Biochemist: What are the target and the starting design?

Structural biologist: The target is a spore coat protein from Alicyclobacillaceae, possibly just one domain, and the design is a 92-residue minibinder. All structures and binding changes here are computed, and none is confirmed by measurement.

Biochemist: The target sequence is: MACTEALLDALTQTHRALMAYSRCLDVLEDKEERDRFEQVCVDLATQAKTLQDHLLGYALYWGHGRGDVKGSDPA

The starting binder is: SKKRREILKLLKEYAKNILGEIAKEVEKKLEEIIENSGYDPKKAIESVKKLADELVEKMMKKSSSEKVVEAYKEYIMSFLKFFVEILIKEEQ

The predicted pose of the binder on its target:
């Protein structure tokens, strides 16, 4: 519902931030700057996976809890 | 059945948001992988890994950081594996 859509939006923005930081990383030459941006990219990717797991966990929970109505039609 | 279709709809919307215009192509490839595997997620896993490698290359192909690529691949793999499971349940 509204929480799921909010989590999807958060995940989308996190993924977009990762792509933007990755493009910056690709053009940086200074090792210390590259190391810092690399860590930001890794952190963003990790957070994106965490948000995805929350969203997919909601989907799995719904699917698991729905097992008791499986095959009922037209109920 | 109705809630399963709603979950699938949310998953497709999510795929479109993170993959953009290639989301439909990925869905088609996953359906082909599932059919070739006899609708068995365990048998589909190697083909899913190959698709994940292709996606990571498309999304991160200018990246020089192995750490970033590996972290992103784990995220993509988790997504594709779940997508496969949902698609299999929808087809059955």
């Amino acid at each position: 519902m509204a929480c799921t859509e909010a989590l999807l939006d958060a995940l989308t923005q996190t993924h977009r931030a990762l792509m933007a930081y990755s493009r910056c990383l690709d053009v940086l030459e200074d090792k210390e700057e590259r190391d810092r941006f690399e860590q930001v990219c890794v952190d963003l990717a990790t957070q994106a996976k965490t948000l995805q797991d929350h969203l997919l966990g909601y989907a799995l929970y719904w699917g698991h809890g729905r097992g008791d109505v499986k095959g009922s039609d037209p109920a | 059945s109705k809630k399963r279709r709603e979950i699938l709809k949310l998953l497709k919307e999510y795929a479109k948001n993170i993959l953009g215009e290639i989301a439909k192509e990925v869905e088609k490839k996953l359906e082909e992988i599932i059919e070739n595997s006899g609708y068995d997620p365990k048998k589909a896993i190697e083909s899913v890994k190959k698709l994940a490698d292709e996606l990571v290359e498309k999304m991160m192909k200018k990246s020089s950081s192995e750490k970033v690529v590996e972290a992103y691949k784990e995220y993509i793999m988790s997504f594709l594996k779940f997508f496969v499971e949902i698609l299999i349940k929808e087809e059955q």

How does it sit?

Structural biologist: Mainly binder helices 1 and 4 lie against the target's helices. The loop before helix 4 reaches target Asp26, Arg34 and Glu38.

Biochemist: In helix 1, Tyr14 packs against target Leu8 and Leu11 and hydrogen-bonds to Gln52. What does Y14R do?

Structural biologist: Predicted affinity is about the same. Arginine keeps only the Leu8 contact, but the binder shifts, and new contacts with target Met1 and Trp62 may compensate.

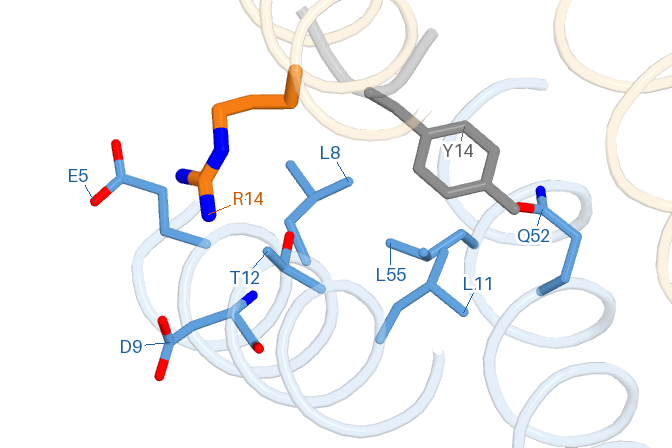
Y14R near target Leu8, Leu11 and Gln52, with the old side chain gray, the new one orange and target residues blue. Dashes in these pictures mark polar contacts in a single prediction; a bond that most other predictions lack is treated as absent in the text.

Biochemist: Leu10, in the same helix, grazes target Thr4. What about L10F?

Structural biologist: No real change is predicted. The ring reaches target Thr4, Leu8 and Leu55, so there seems to be room, though filling it brings no benefit.

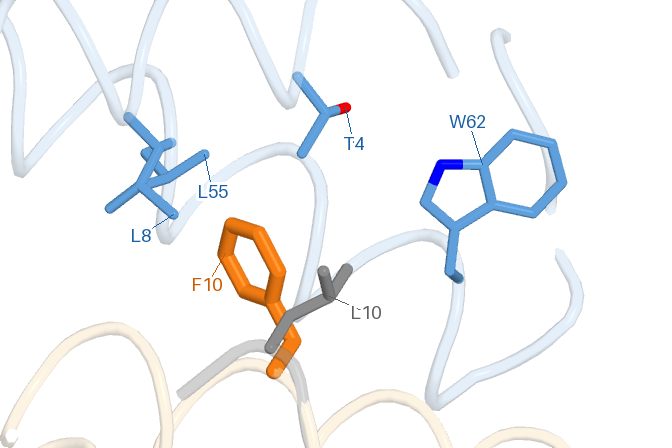
L10F with target Thr4, Leu8 and Leu55.

Biochemist: Ser64, in the loop, hydrogen-bonds to target Arg34. How does S64F fare?

Structural biologist: It brings a large predicted loss. Phenylalanine lies against target Ser22 and cannot make that bond, and binder Tyr72 loses its bond to target His15. A bulky ring probably suits this polar spot poorly.

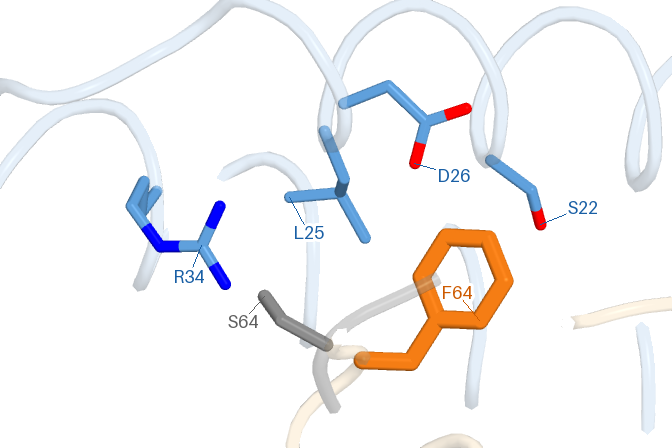
S64F with target Ser22, Asp26 and Arg34.

Biochemist: Arg4 in helix 1 has no stable contact with the target. And R4H?

Structural biologist: Predicted binding holds level. Histidine only brushes target Leu60, and the starting design stays in place.

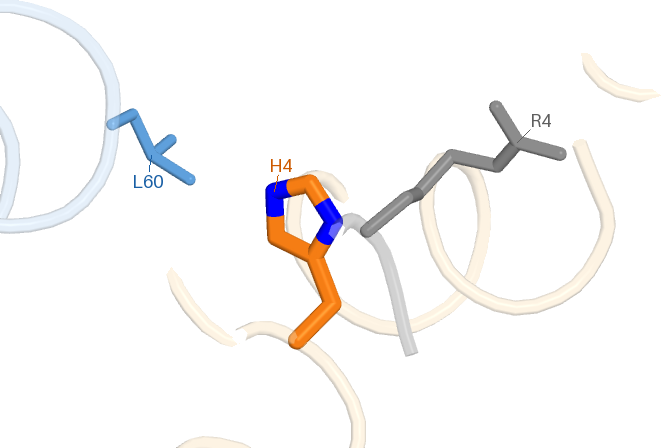
R4H beside target Leu60.

Biochemist: The backbone of loop residue Ser63 hydrogen-bonds to target Asp26. What happens with S63K?

Structural biologist: It is predicted to impair binding. The bond disappears, and lysine finds no lasting partner, even with that acidic residue available.

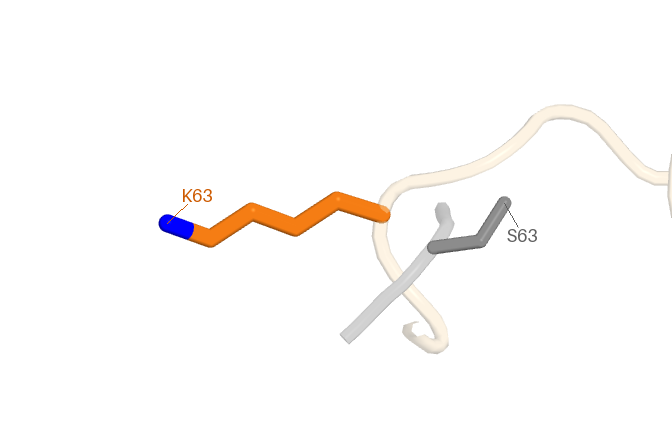
S63K, with the old binder laid onto the new pose and no target residue close enough to draw.

Biochemist: Phe79 in helix 4 lightly touches target Gln52. What of F79E?

Structural biologist: Neither gain nor loss is predicted. Glutamate packs against Gln52, while binder Tyr75 loses its backbone bond to that residue, perhaps an even trade.

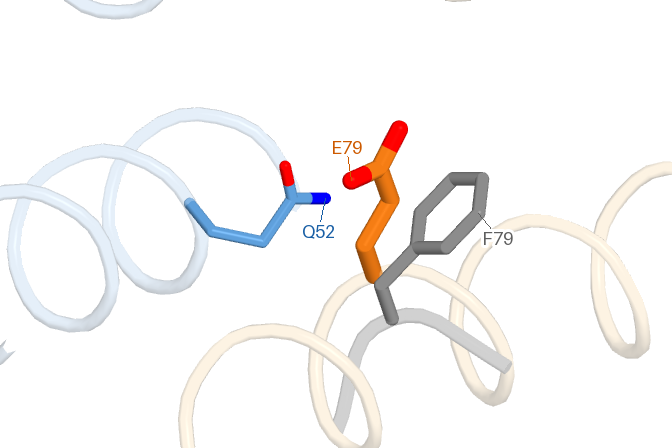
F79E beside target Gln52.

Biochemist: Back at Ser63 and its bond to target Asp26, what does S63V give?

Structural biologist: A predicted gain, making this the best design so far. Valine also gives up the bond and only skims target Ser22, so contacts don't explain it. A compact, branched side chain may steady the loop where lysine does not.

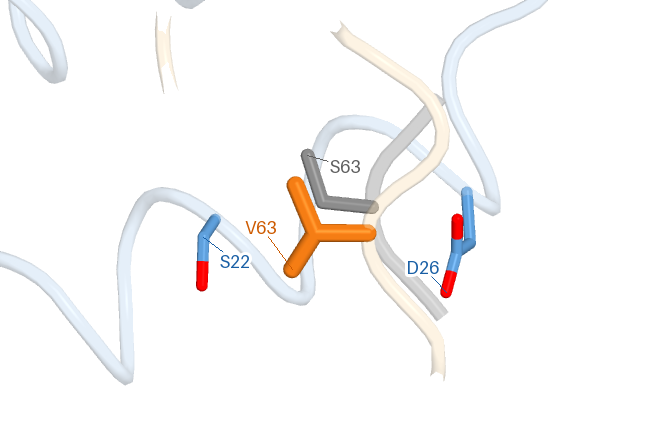
S63V with target Ser22 and Asp26.

Biochemist: With Val63 kept, consider K67E. Lys67 in helix 4 rests against target Glu38.

Structural biologist: Predicted affinity decreases sharply. The new glutamate touches target Val42 but sits close to Glu38, so repulsion between negative charges is the likely cause.

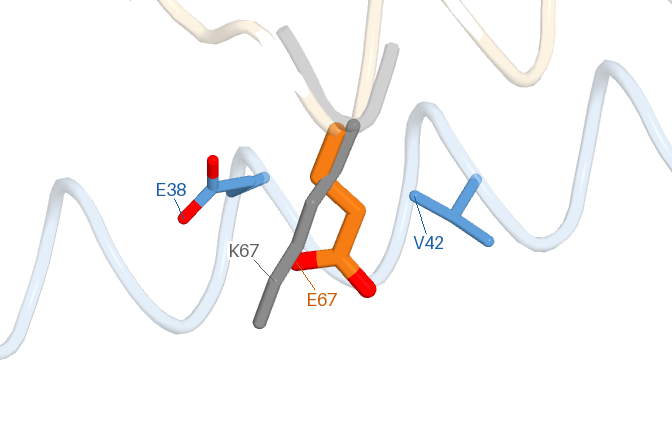
K67E with target Glu38 and Val42.

Biochemist: Asn17 in helix 1 packs against target Thr12. What about N17D?

Structural biologist: That is a predicted loss. The Thr12 contact remains, so packing offers no explanation. Partly burying a charge may cost more than burying the neutral amide.

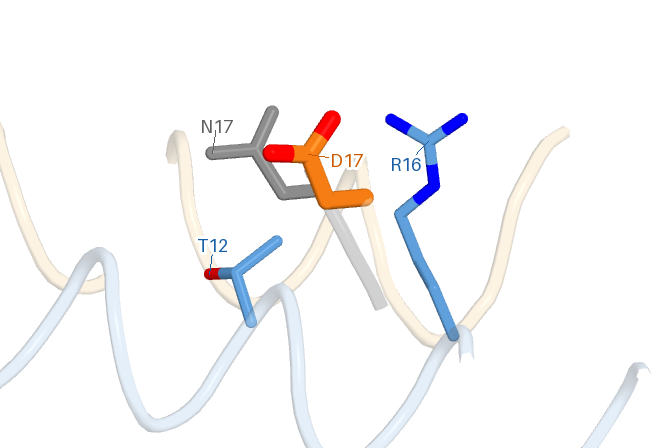
N17D with target Thr12 and Arg16.

Biochemist: Ser78 touches target Lys49 and hydrogen-bonds to Asp53, and Phe79 grazes Gln52. How does S78D+F79H do?

Structural biologist: The pair is predicted to impair binding. Asp78 forms a salt bridge with target Lys49, and His79 hydrogen-bonds to Gln52. However, the bond to Asp53 goes, as does binder Glu74's contact with Lys49. Those losses may outweigh the additions, but neither mutation can be singled out.

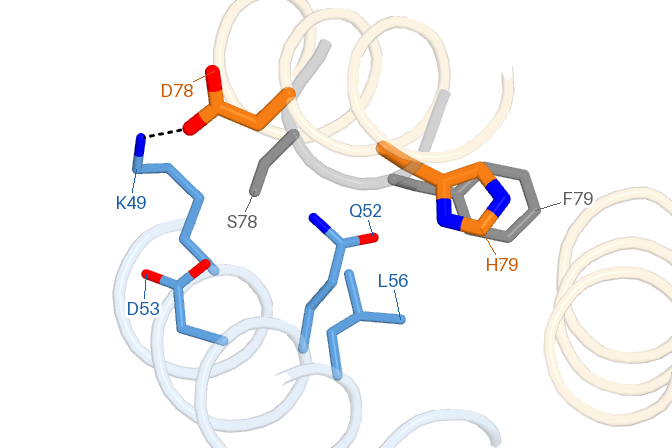
S78D+F79H with target Lys49, Gln52 and Asp53.

Biochemist: Tyr75 sits among target His15, Ala48, Lys49 and Gln52, while Glu85, further along helix 4, hardly reaches Leu60. What comes of Y75F+E85L?

Structural biologist: Predicted affinity increases, and both mutations join Val63 in the best design so far. Phe75 retains the tyrosine's contacts, suggesting the hydroxyl is dispensable. Leu85 packs against target Leu60, a natural hydrophobic match, and binder Lys89 now touches Leu60 too. The credit cannot be divided between the mutations.

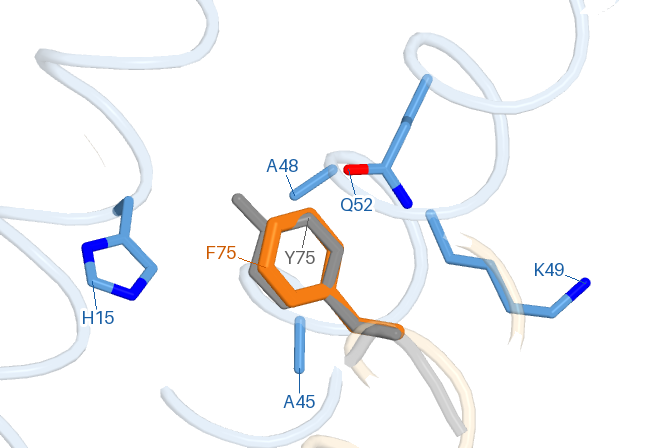
Y75F with target His15, Ala48, Lys49 and Gln52.

Biochemist: Arg4 still lacks a steady partner. What does R4H do on this background?

Structural biologist: Here it is predicted to improve binding, and it is carried forward. His4 merely brushes target Ala59, but binder Ile7 regains Ala59, and binder Phe82 adds target Gln52 and Leu55. The effect is probably indirect and depends on context, since the same mutation was neutral earlier.

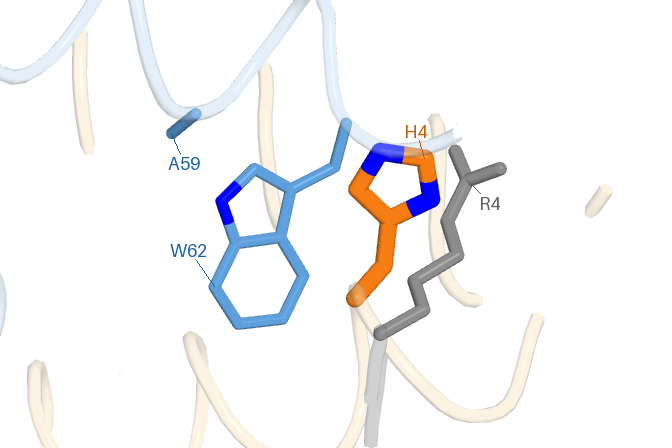
R4H with target Ala59 and Trp62.

Biochemist: Leu10 now lies against target Glu5. And L10V?

Structural biologist: Predicted affinity decreases. Valine only just reaches target Leu8, and binder Phe82 loses Gln52. Since phenylalanine was tolerated, this position may need a side chain of sufficient length.

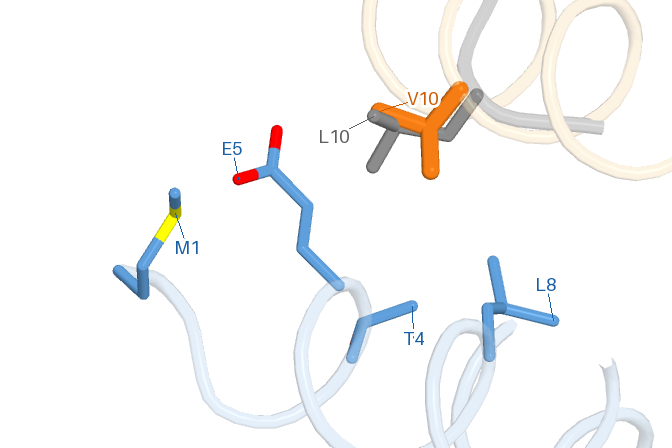
L10V with target Glu5 and Leu8.

Biochemist: In helix 4, Val68 touches target Glu38 and Cys41, and Ala71 touches Val42. What about V68A+A71L?

Structural biologist: Together they give a predicted loss. Ala68 meets target Cys41 and Val42, Leu71 meets Ala45, and the binder shifts, trading away helix 1 contacts with target Thr12 and Ala59 for others. Moving bulk along the helix may unseat it, though either mutation could be responsible.

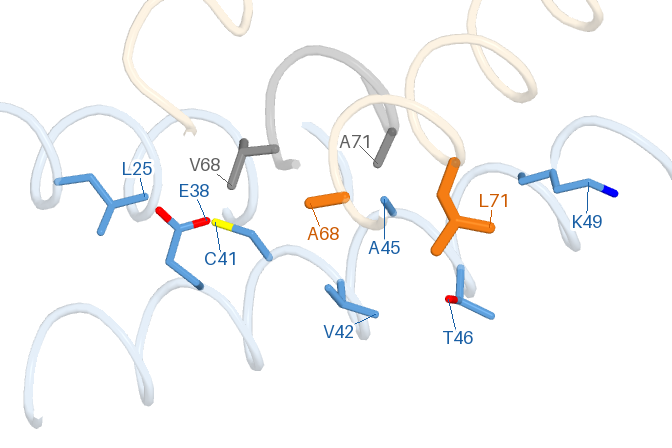
V68A+A71L with target Glu38, Cys41, Val42 and Ala45.

Biochemist: Leu10 contacts target Glu5, and Phe82 in helix 4 covers target Gln52, Leu55, Leu56 and Ala59. How does L10A+F82R fare?

Structural biologist: It is predicted to impair binding. Ala10 scarcely touches target Leu8. Arg82 keeps Leu56 and forms a salt bridge with Asp53, but leaves the rest of the patch. Lost hydrophobic packing is a plausible reason, and both mutations may contribute.

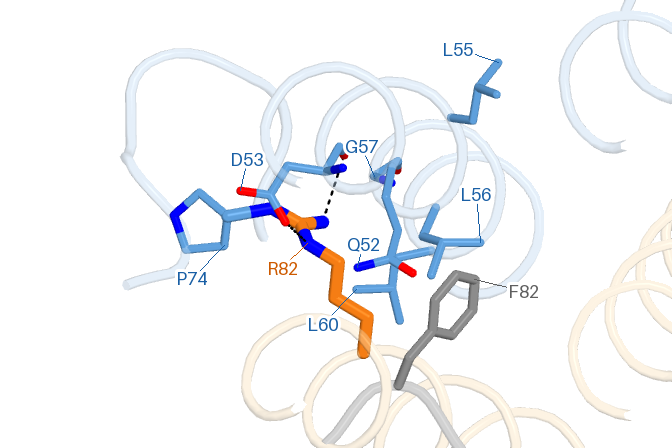
F82R with target Asp53, Leu55 and Leu56.

Biochemist: Tyr72 in helix 4 hydrogen-bonds to target His15 and packs against it, Leu18 and Met19. What does Y72P do?

Structural biologist: The predicted loss is large, and the binder cannot be placed reliably, so new contacts are unknown. Proline removes the ring and hydroxyl and probably distorts the helix too.

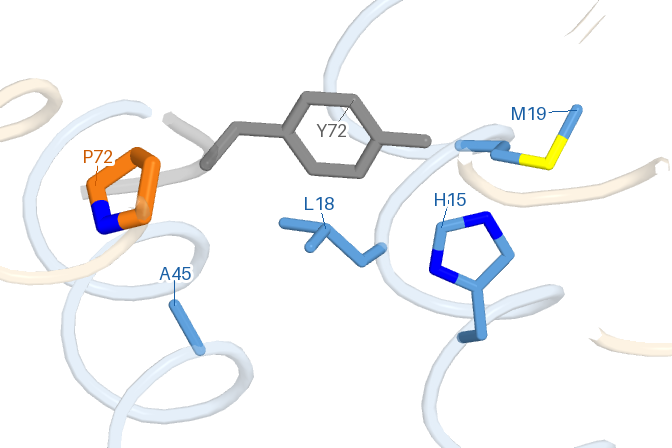
Y72P with target His15, Leu18 and Met19.

Biochemist: Tyr14 still contacts target Leu8, Leu11 and Gln52. What about Y14Q?

Structural biologist: Predicted affinity decreases. Glutamine touches both leucines and hydrogen-bonds to target Thr12 and the Leu8 backbone, but the Gln52 bond goes, along with helix 1 contacts to target Ala59 and Trp62. Arginine lost that bond without a predicted penalty while gaining Trp62 contacts, so how the whole helix sits may matter more.

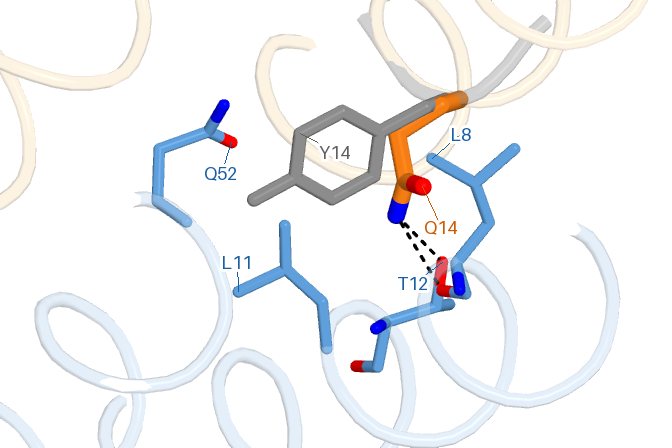
Y14Q with target Leu8, Leu11, Thr12 and Gln52.

Biochemist: Which design is best overall?

Structural biologist: The one carrying R4H+S63V+Y75F+E85L. It shows a large predicted gain over the start, with a confidently modelled interface.

Its sequence is: SKKHREILKLLKEYAKNILGEIAKEVEKKLEEIIENSGYDPKKAIESVKKLADELVEKMMKKVSSEKVVEAYKEFIMSFLKFFVLILIKEEQ

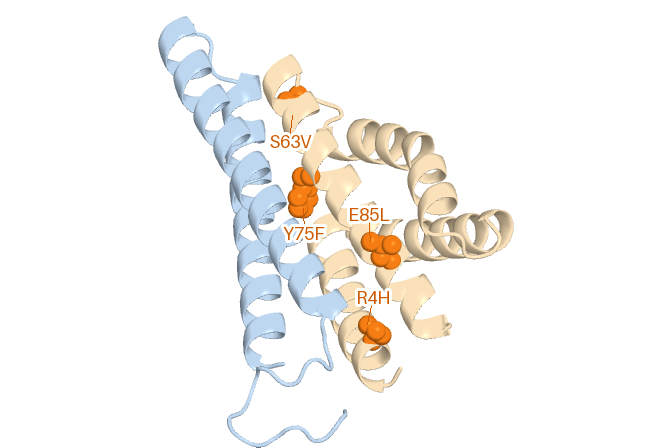
The final complex, with the target pale blue, the binder pale orange and the side chains that differ from the start as orange spheres.

Biochemist: So what does this target want from a binder?

Structural biologist: The predictions favor an intact helix 4 with a largely aromatic and hydrophobic face. That means Tyr72 against target His15, Leu18 and Met19, Phe75 between target His15 and Gln52, and Phe82 and Leu85 on the patch from target Leu55 to Leu60. Some of that evidence comes from paired mutations, as does the case for keeping Val68, Ala71 and Ser78.

On binder helix 1, they favor leucine or something larger at 10, tyrosine or arginine over glutamine at 14, neutral asparagine at 17 and, in the improved background, histidine at 4. The binder loop does best with valine at 63 and small, polar serine at 64, followed by Lys67 beside target Glu38.

They argue against a negative charge facing target Glu38, a bulky ring at binder position 64 and proline at 72. New salt bridges and hydrogen bonds are no guarantee of a predicted gain when existing contacts are given up for them.